Biochemist: The target is a Vibrio protein containing a KfrA N-terminal DNA-binding domain, and the nanobody's site lies on its helices.

Target: MKTAKPTAEQRLHEALNRLINGEPTKVKSKGQLTLNKINKEAGLGHSYIHKFPRLIEEATPIIEKYNQDRKLLLNNYLNIKEVELSELEKLRIEVNRERDLKDKYRNQKEDLEIKLKKLESLNNTLMYRVFELQNDINSSVTYMLENKV

Starting nanobody: QVQLVETGGGLVQTGGSLRLSCKASGRTSILKDVGWFRQAPGKERDFVAKIVLDVDSTTYADSVKGRFTISRDNASNMVYLLMNNLKPEDTAVYYCAAARQYSLLPEGTELWDYWGQGTQVTVSS

Here is the predicted structure of the unmutated complex.
């Protein structure tokens, strides 16, 4: 990695995306997403993110949505603990979780299936070509043996 | 794994309007941002506008603010660029682009993962 060093803005960009994906490297993933947390995850000095008002403007709606979604999820958990949810609601939550995971694995599977089909097609073509060449060699050898006599 | 197809380009007179469409197909659920870029002959590809799909937040280049509007239709996986009060300097090939990450630095073309083939917009005097 002897290429150009990432700019502070690139580091903030990457830090935000790591935090949203739940993959922070320098800060804890728990709690609200804040400008300070993004700044710390980027490895920048105190309040350095405030030097980039355009970046903050771009990030603010994303931060607000993340925190809203997190708050809704936490409220759902608290309601479950304090007021017993019906068996149907528990099953609905579980089904949605499994559906999301299934969709993730389906996408990964589809990528691998495309690659596998391409390799299988090439392999089948090459096997057929080998078979054809082997038959040509065998026919040439048989002809030569018959004509030696 | 995502295909973008632009439509709606053409010839229009100065002061006119045009609406570009971008149809996203394939694994569109992985996309975070969709945007528009343009490239005039002999120039680099320039950022025009973007929309953050899950929050509908929009960002515009200064040269098009107030004249262009980016929008989307969730049901059809369509993103639109409504271009009003067109000027000859808006003449370019317009490209739809999409990203799997939030593009906080939208002017950087390297941050956009998928690109369409482009559609020509020509604004005559």

How should I read the results?

Structural biologist: Structures and outcomes alike are computed, with a model's score standing in for an assay. Numbering is sequential along each chain, not an antibody scheme. All mutations are in the nanobody, each round building on the best design so far, the baseline.

Biochemist: Round one is K50R/L105P. Lys50 in CDR2 forms a salt bridge with target Glu58, and Leu105 in CDR3 rests against target Glu9 and Gln10.

Structural biologist: Predicted affinity falls, and no reliable pose emerges. Arginine keeps the charge but changes its reach, while proline restricts the backbone; either could be responsible.

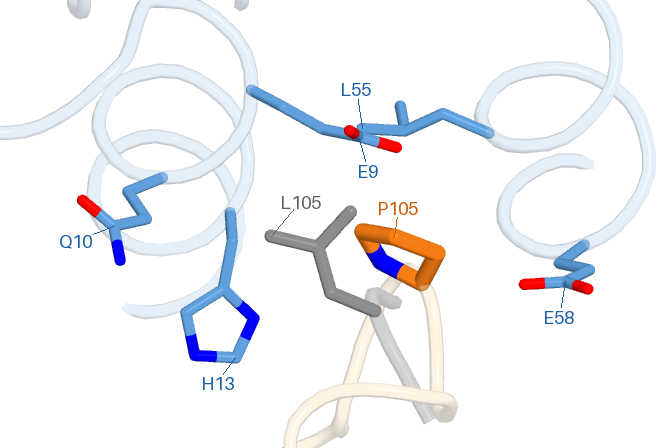
L105P near target Glu9, Gln10 and His13, with the old side chain gray, the new one orange and target residues blue. The close-ups each come from a single predicted structure, whose polar contacts are dashed; the text goes by what most predictions agree on, which may be fewer bonds.

Biochemist: What about Y102T/S103E/L104I in CDR3? Tyr102 contacts target Ile20 and Ile62, with backbone hydrogen bonds to His13 and Asn17. Ser103 grazes target His13, and Leu104 nestles among His13, Leu16, Leu55, Glu58 and Ala59.

Structural biologist: This is inferior by the score, with an uncertain pose. Losing the ring and reshaping the leucine may spoil the hydrophobic fit.

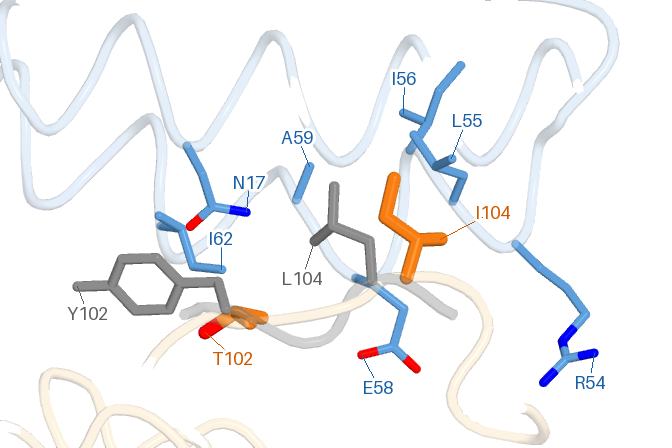
L104I and Y102T laid onto the earlier pose, near target Asn17, Leu55 and Ile62.

Biochemist: T59D/Y102A changes that tyrosine along with CDR2's Thr59, which hydrogen-bonds to target Glu58.

Structural biologist: The pair is predicted to be deleterious, and the model cannot place the nanobody reliably. Aspartate could repel Glu58, and alanine would leave the target's isoleucines less covered.

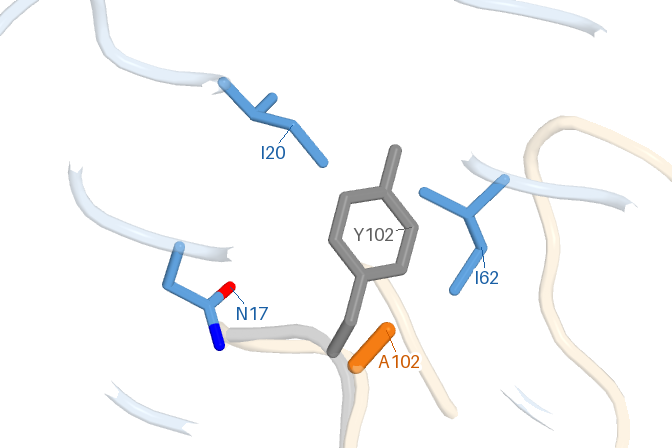
Y102A laid onto the earlier pose, beside target Asn17, Ile20 and Ile62.

Biochemist: And Q101N/S103V? Gln101 in CDR3 leans on target Asn17, while Ser103 only brushes His13.

Structural biologist: Predicted affinity rises, making this the baseline. Asn101 still meets Asn17, and Val103 lightly touches His13 and Glu58. Such similar contacts don't explain the gain.

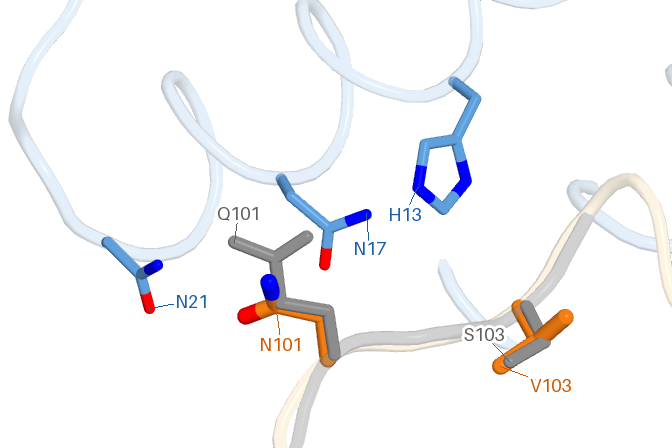
Q101N and S103V with target His13, Asn17 and Asn21.

Biochemist: Next is S57A/L104G. Ser57 in CDR2 sits against target Pro61. Leu104 occupies its pocket, now with a backbone hydrogen bond to target His13.

Structural biologist: It is predicted to bind much more weakly, without a dependable pose. Glycine probably empties the pocket and loosens the loop, though S57A may contribute.

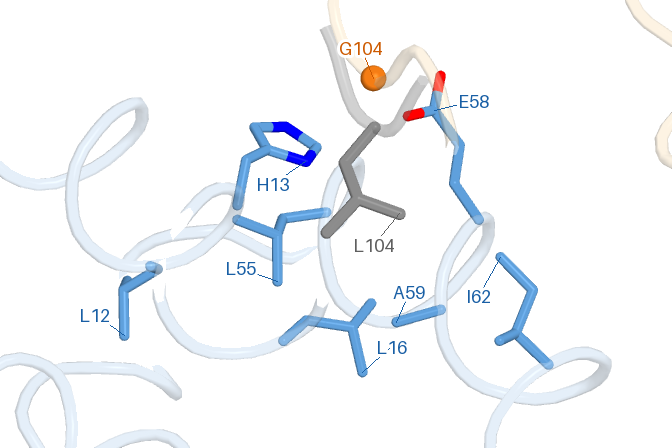
L104G amid target His13, Leu16, Leu55 and Ala59.

Biochemist: What does D54Y do alone? Asp54 in CDR2 lies against target Lys65.

Structural biologist: It is predicted to stabilize the complex and is carried forward. Tyr54 packs against target Lys65 and Tyr66, and hydrogen-bonds to Asp69 and the Lys65 backbone. Nanobody Val52 and Val55 also gain contacts with target Ile62 and Pro61, respectively. The ring likely supplies a broad packing surface while its hydroxyl reaches polar partners.

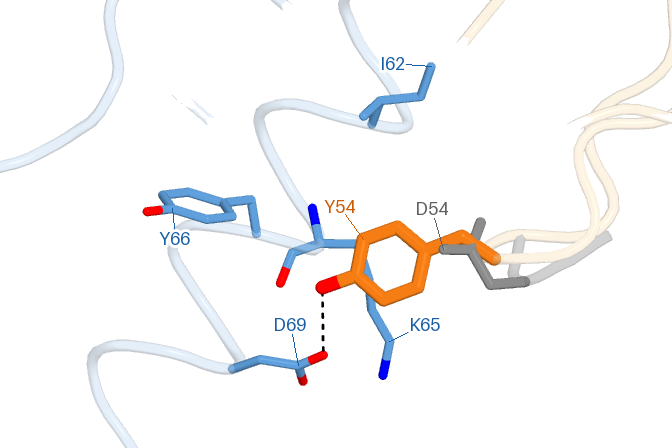
D54Y beside target Lys65, Tyr66 and Asp69.

Biochemist: Then Y54D/V103S/G108L. Tyr54 has those contacts, Val103 skims target His13 and Glu58, and CDR3's Gly108 has no consistent partner.

Structural biologist: Predicted affinity falls sharply. Asp54 only grazes Lys65, Ser103 brushes His13, and Val52 leaves target Ile62, although Leu108 reaches target Gln10. Losing the tyrosine's network is the likeliest cause.

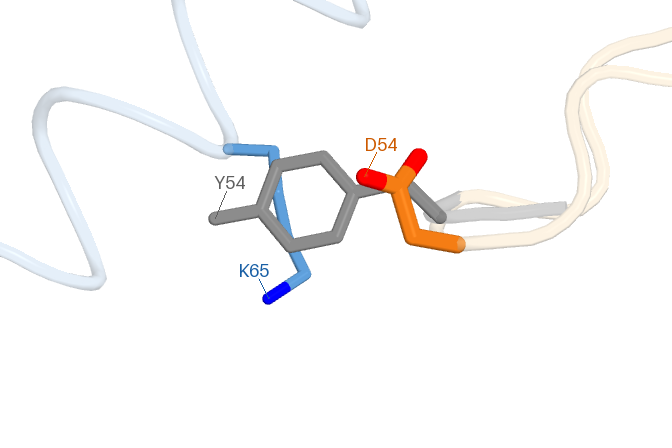
Y54D near target Lys65, with the old binder laid onto the new pose.

Biochemist: How about S57N/L105I/G108L? Ser57 touches target Pro61, Leu105 touches Glu9 and Gln10, and Gly108 makes no stable contact.

Structural biologist: That is superior by the score and becomes the baseline. Asn57 and Ile105 keep the same partners, Leu108 adds Gln10, and Lys50 now also packs against target Glu58. Extra buried surface may help, but no mutation can be credited alone.

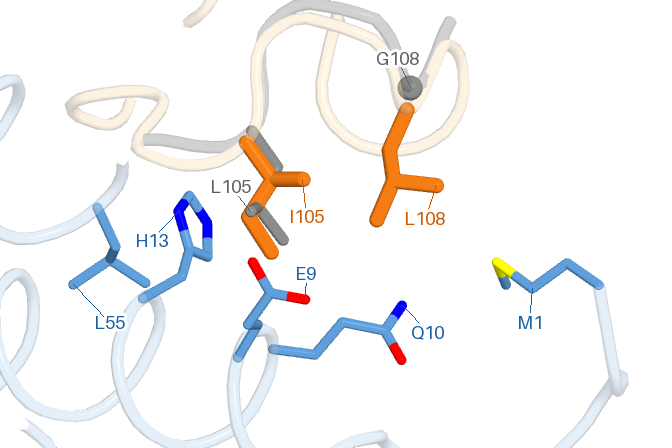
L105I and G108L near target Glu9, Gln10 and His13.

Biochemist: Consider V52I/Y54D/P106N. Val52 contacts target Ile62, Tyr54 spans Lys65, Tyr66 and Asp69, and CDR3's Pro106 just reaches Glu58.

Structural biologist: The combination is predicted to destabilize the complex. Ile52 keeps Ile62 and Asn106 hydrogen-bonds to Glu58, but Asp54 retains only packing with Lys65. Lys50's packing and Leu104's backbone hydrogen bond also disappear. The new bond apparently cannot offset these losses.

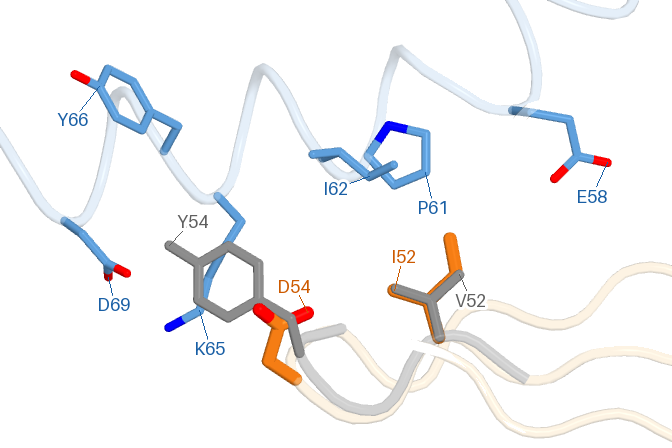
Y54D and V52I with target Ile62, Lys65, Tyr66 and Asp69.

Biochemist: N57L/L104Y replaces the asparagine on target Pro61 and the leucine in the pocket. What happens?

Structural biologist: It is far inferior by the score, and its placement is unreliable. Tyrosine may be too bulky and polar for the pocket, though Leu57's role is unresolved.

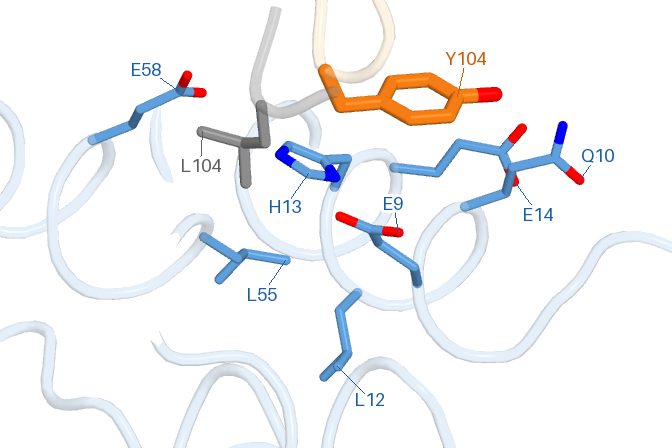
L104Y near target Leu12, His13, Leu55 and Glu58.

Biochemist: And K50Q, at the lysine that packs against target Glu58 and pairs with its charge?

Structural biologist: Predicted affinity drops. Gln50 scarcely contacts Glu58, although Val55 gains target Ile62. A neutral amide cannot form the salt bridge, which probably explains it.

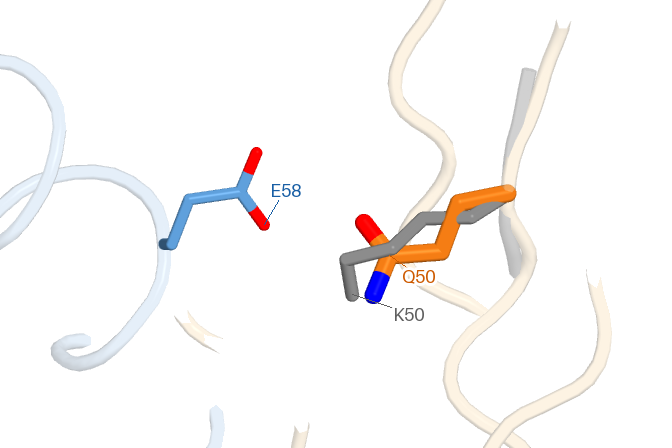
K50Q opposite target Glu58.

Biochemist: K50N puts a shorter amide in place of that same salt-bridging lysine.

Structural biologist: It is predicted to bind more weakly than the baseline. Asn50 only grazes target Glu58, while Val55 picks up Ile62 and Pro106 settles against Glu58. Both amides suggest that packing elsewhere cannot replace the charge pair.

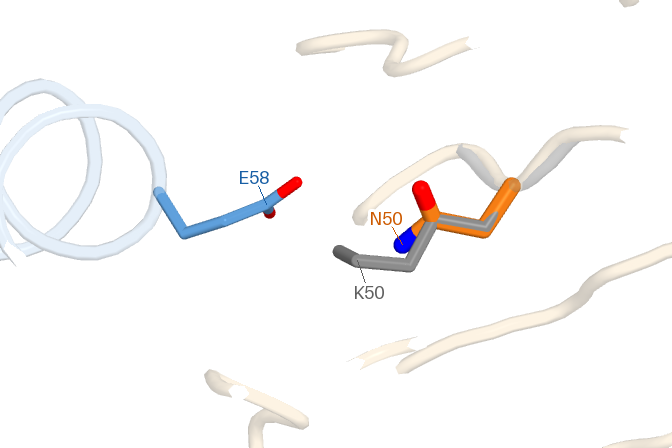
K50N near target Glu58, with the old binder laid onto the new pose.

Biochemist: What of T59S/L104F? Thr59 packs against and hydrogen-bonds to target Glu58; Leu104 fills the pocket and bonds to His13 through its backbone.

Structural biologist: This is predicted to be strongly deleterious. Ser59 keeps only the hydrogen bond. Phe104 retains the pocket contacts and adds target Ile62, but loses the backbone bond. The pose shifts: Pro106 gains packing with target Glu58, while Lys50, Tyr54 and Val55 lose theirs with Glu58, Tyr66 and Pro61, respectively. The larger ring may lever CDR2 out of position.

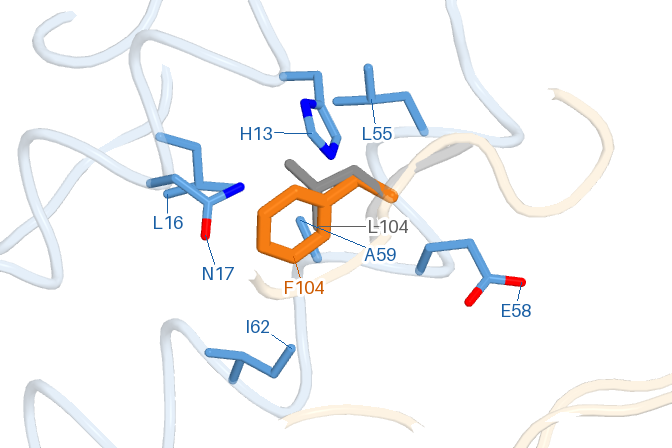
L104F among target His13, Leu16, Leu55 and Ile62, with the old binder laid onto the new pose.

Biochemist: Now K50G/L104F/L108F, affecting the salt bridge to target Glu58, the pocket leucine and the contact with target Gln10.

Structural biologist: Predicted affinity falls steeply, leaving no trustworthy pose. Removing the charge while crowding the pocket is a plausible cause; Phe108's share is unknown.

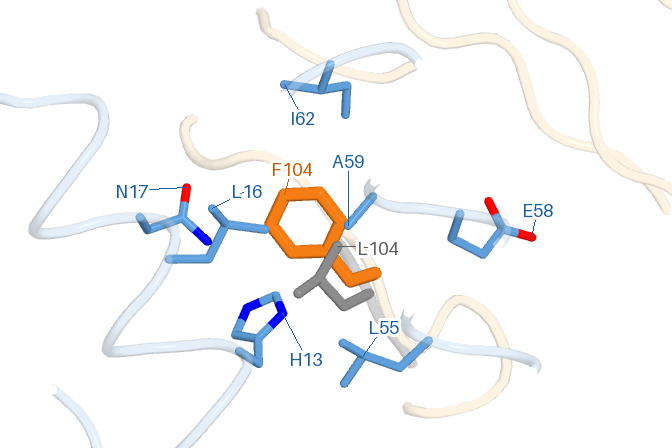
L104F surrounded by target His13, Leu16, Leu55 and Ala59.

Biochemist: And Y102R/P106I? Tyr102 covers target Ile20 and Ile62, with backbone bonds to His13 and Asn17, while Pro106 skims Glu58.

Structural biologist: These are predicted to destabilize the complex greatly, and the pose is unresolved. Arginine would bring charge to a hydrophobic patch, and replacing proline may relax the loop.

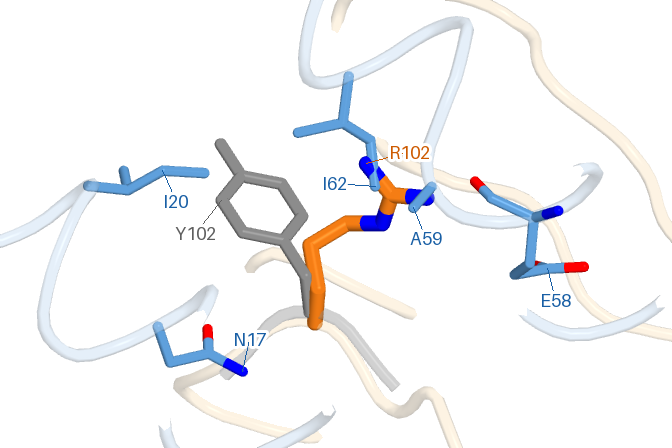
Y102R laid onto the earlier pose, near target Asn17, Ile20 and Ile62.

Biochemist: Which design is best overall?

Structural biologist: The one from round eight, carrying D54Y/S57N/Q101N/S103V/L105I/G108L. It is far superior to the start by the score, with a confidently predicted interface.

Final nanobody: QVQLVETGGGLVQTGGSLRLSCKASGRTSILKDVGWFRQAPGKERDFVAKIVLYVDNTTYADSVKGRFTISRDNASNMVYLLMNNLKPEDTAVYYCAAARNYVLIPELTELWDYWGQGTQVTVSS

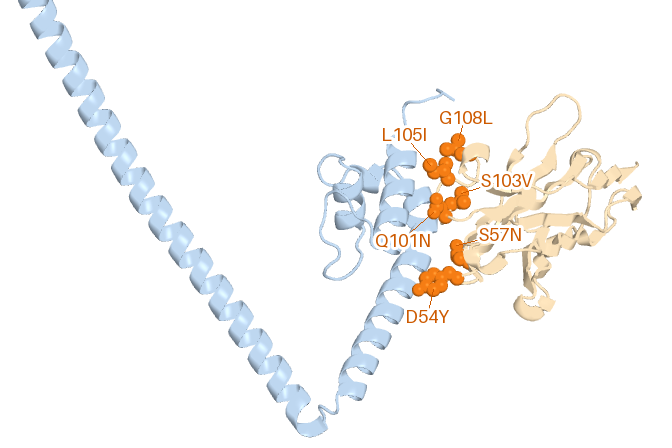
The final complex, target pale blue and nanobody pale orange, with side chains that differ from the start as orange spheres.

Biochemist: So what does this target want?

Structural biologist: In CDR2, the predictions favor Lys50's positive charge opposite target Glu58, and Tyr54's ring and hydroxyl beside target Lys65, Tyr66 and Asp69. Single mutations support both. Thr59 adds a hydrogen bond to Glu58.

In CDR3, they favor aromatic Tyr102 over target Ile20 and Ile62, and Leu104 in the pocket lined by His13, Leu16 and Leu55, with aliphatic Ile105 and Leu108 near Gln10. These positions only change in combinations, so that evidence is less direct.

The predictions argue against neutral residues at nanobody position 50, aspartate at 54, losing the ring at 102, and shrinking, reshaping or enlarging the leucine at 104.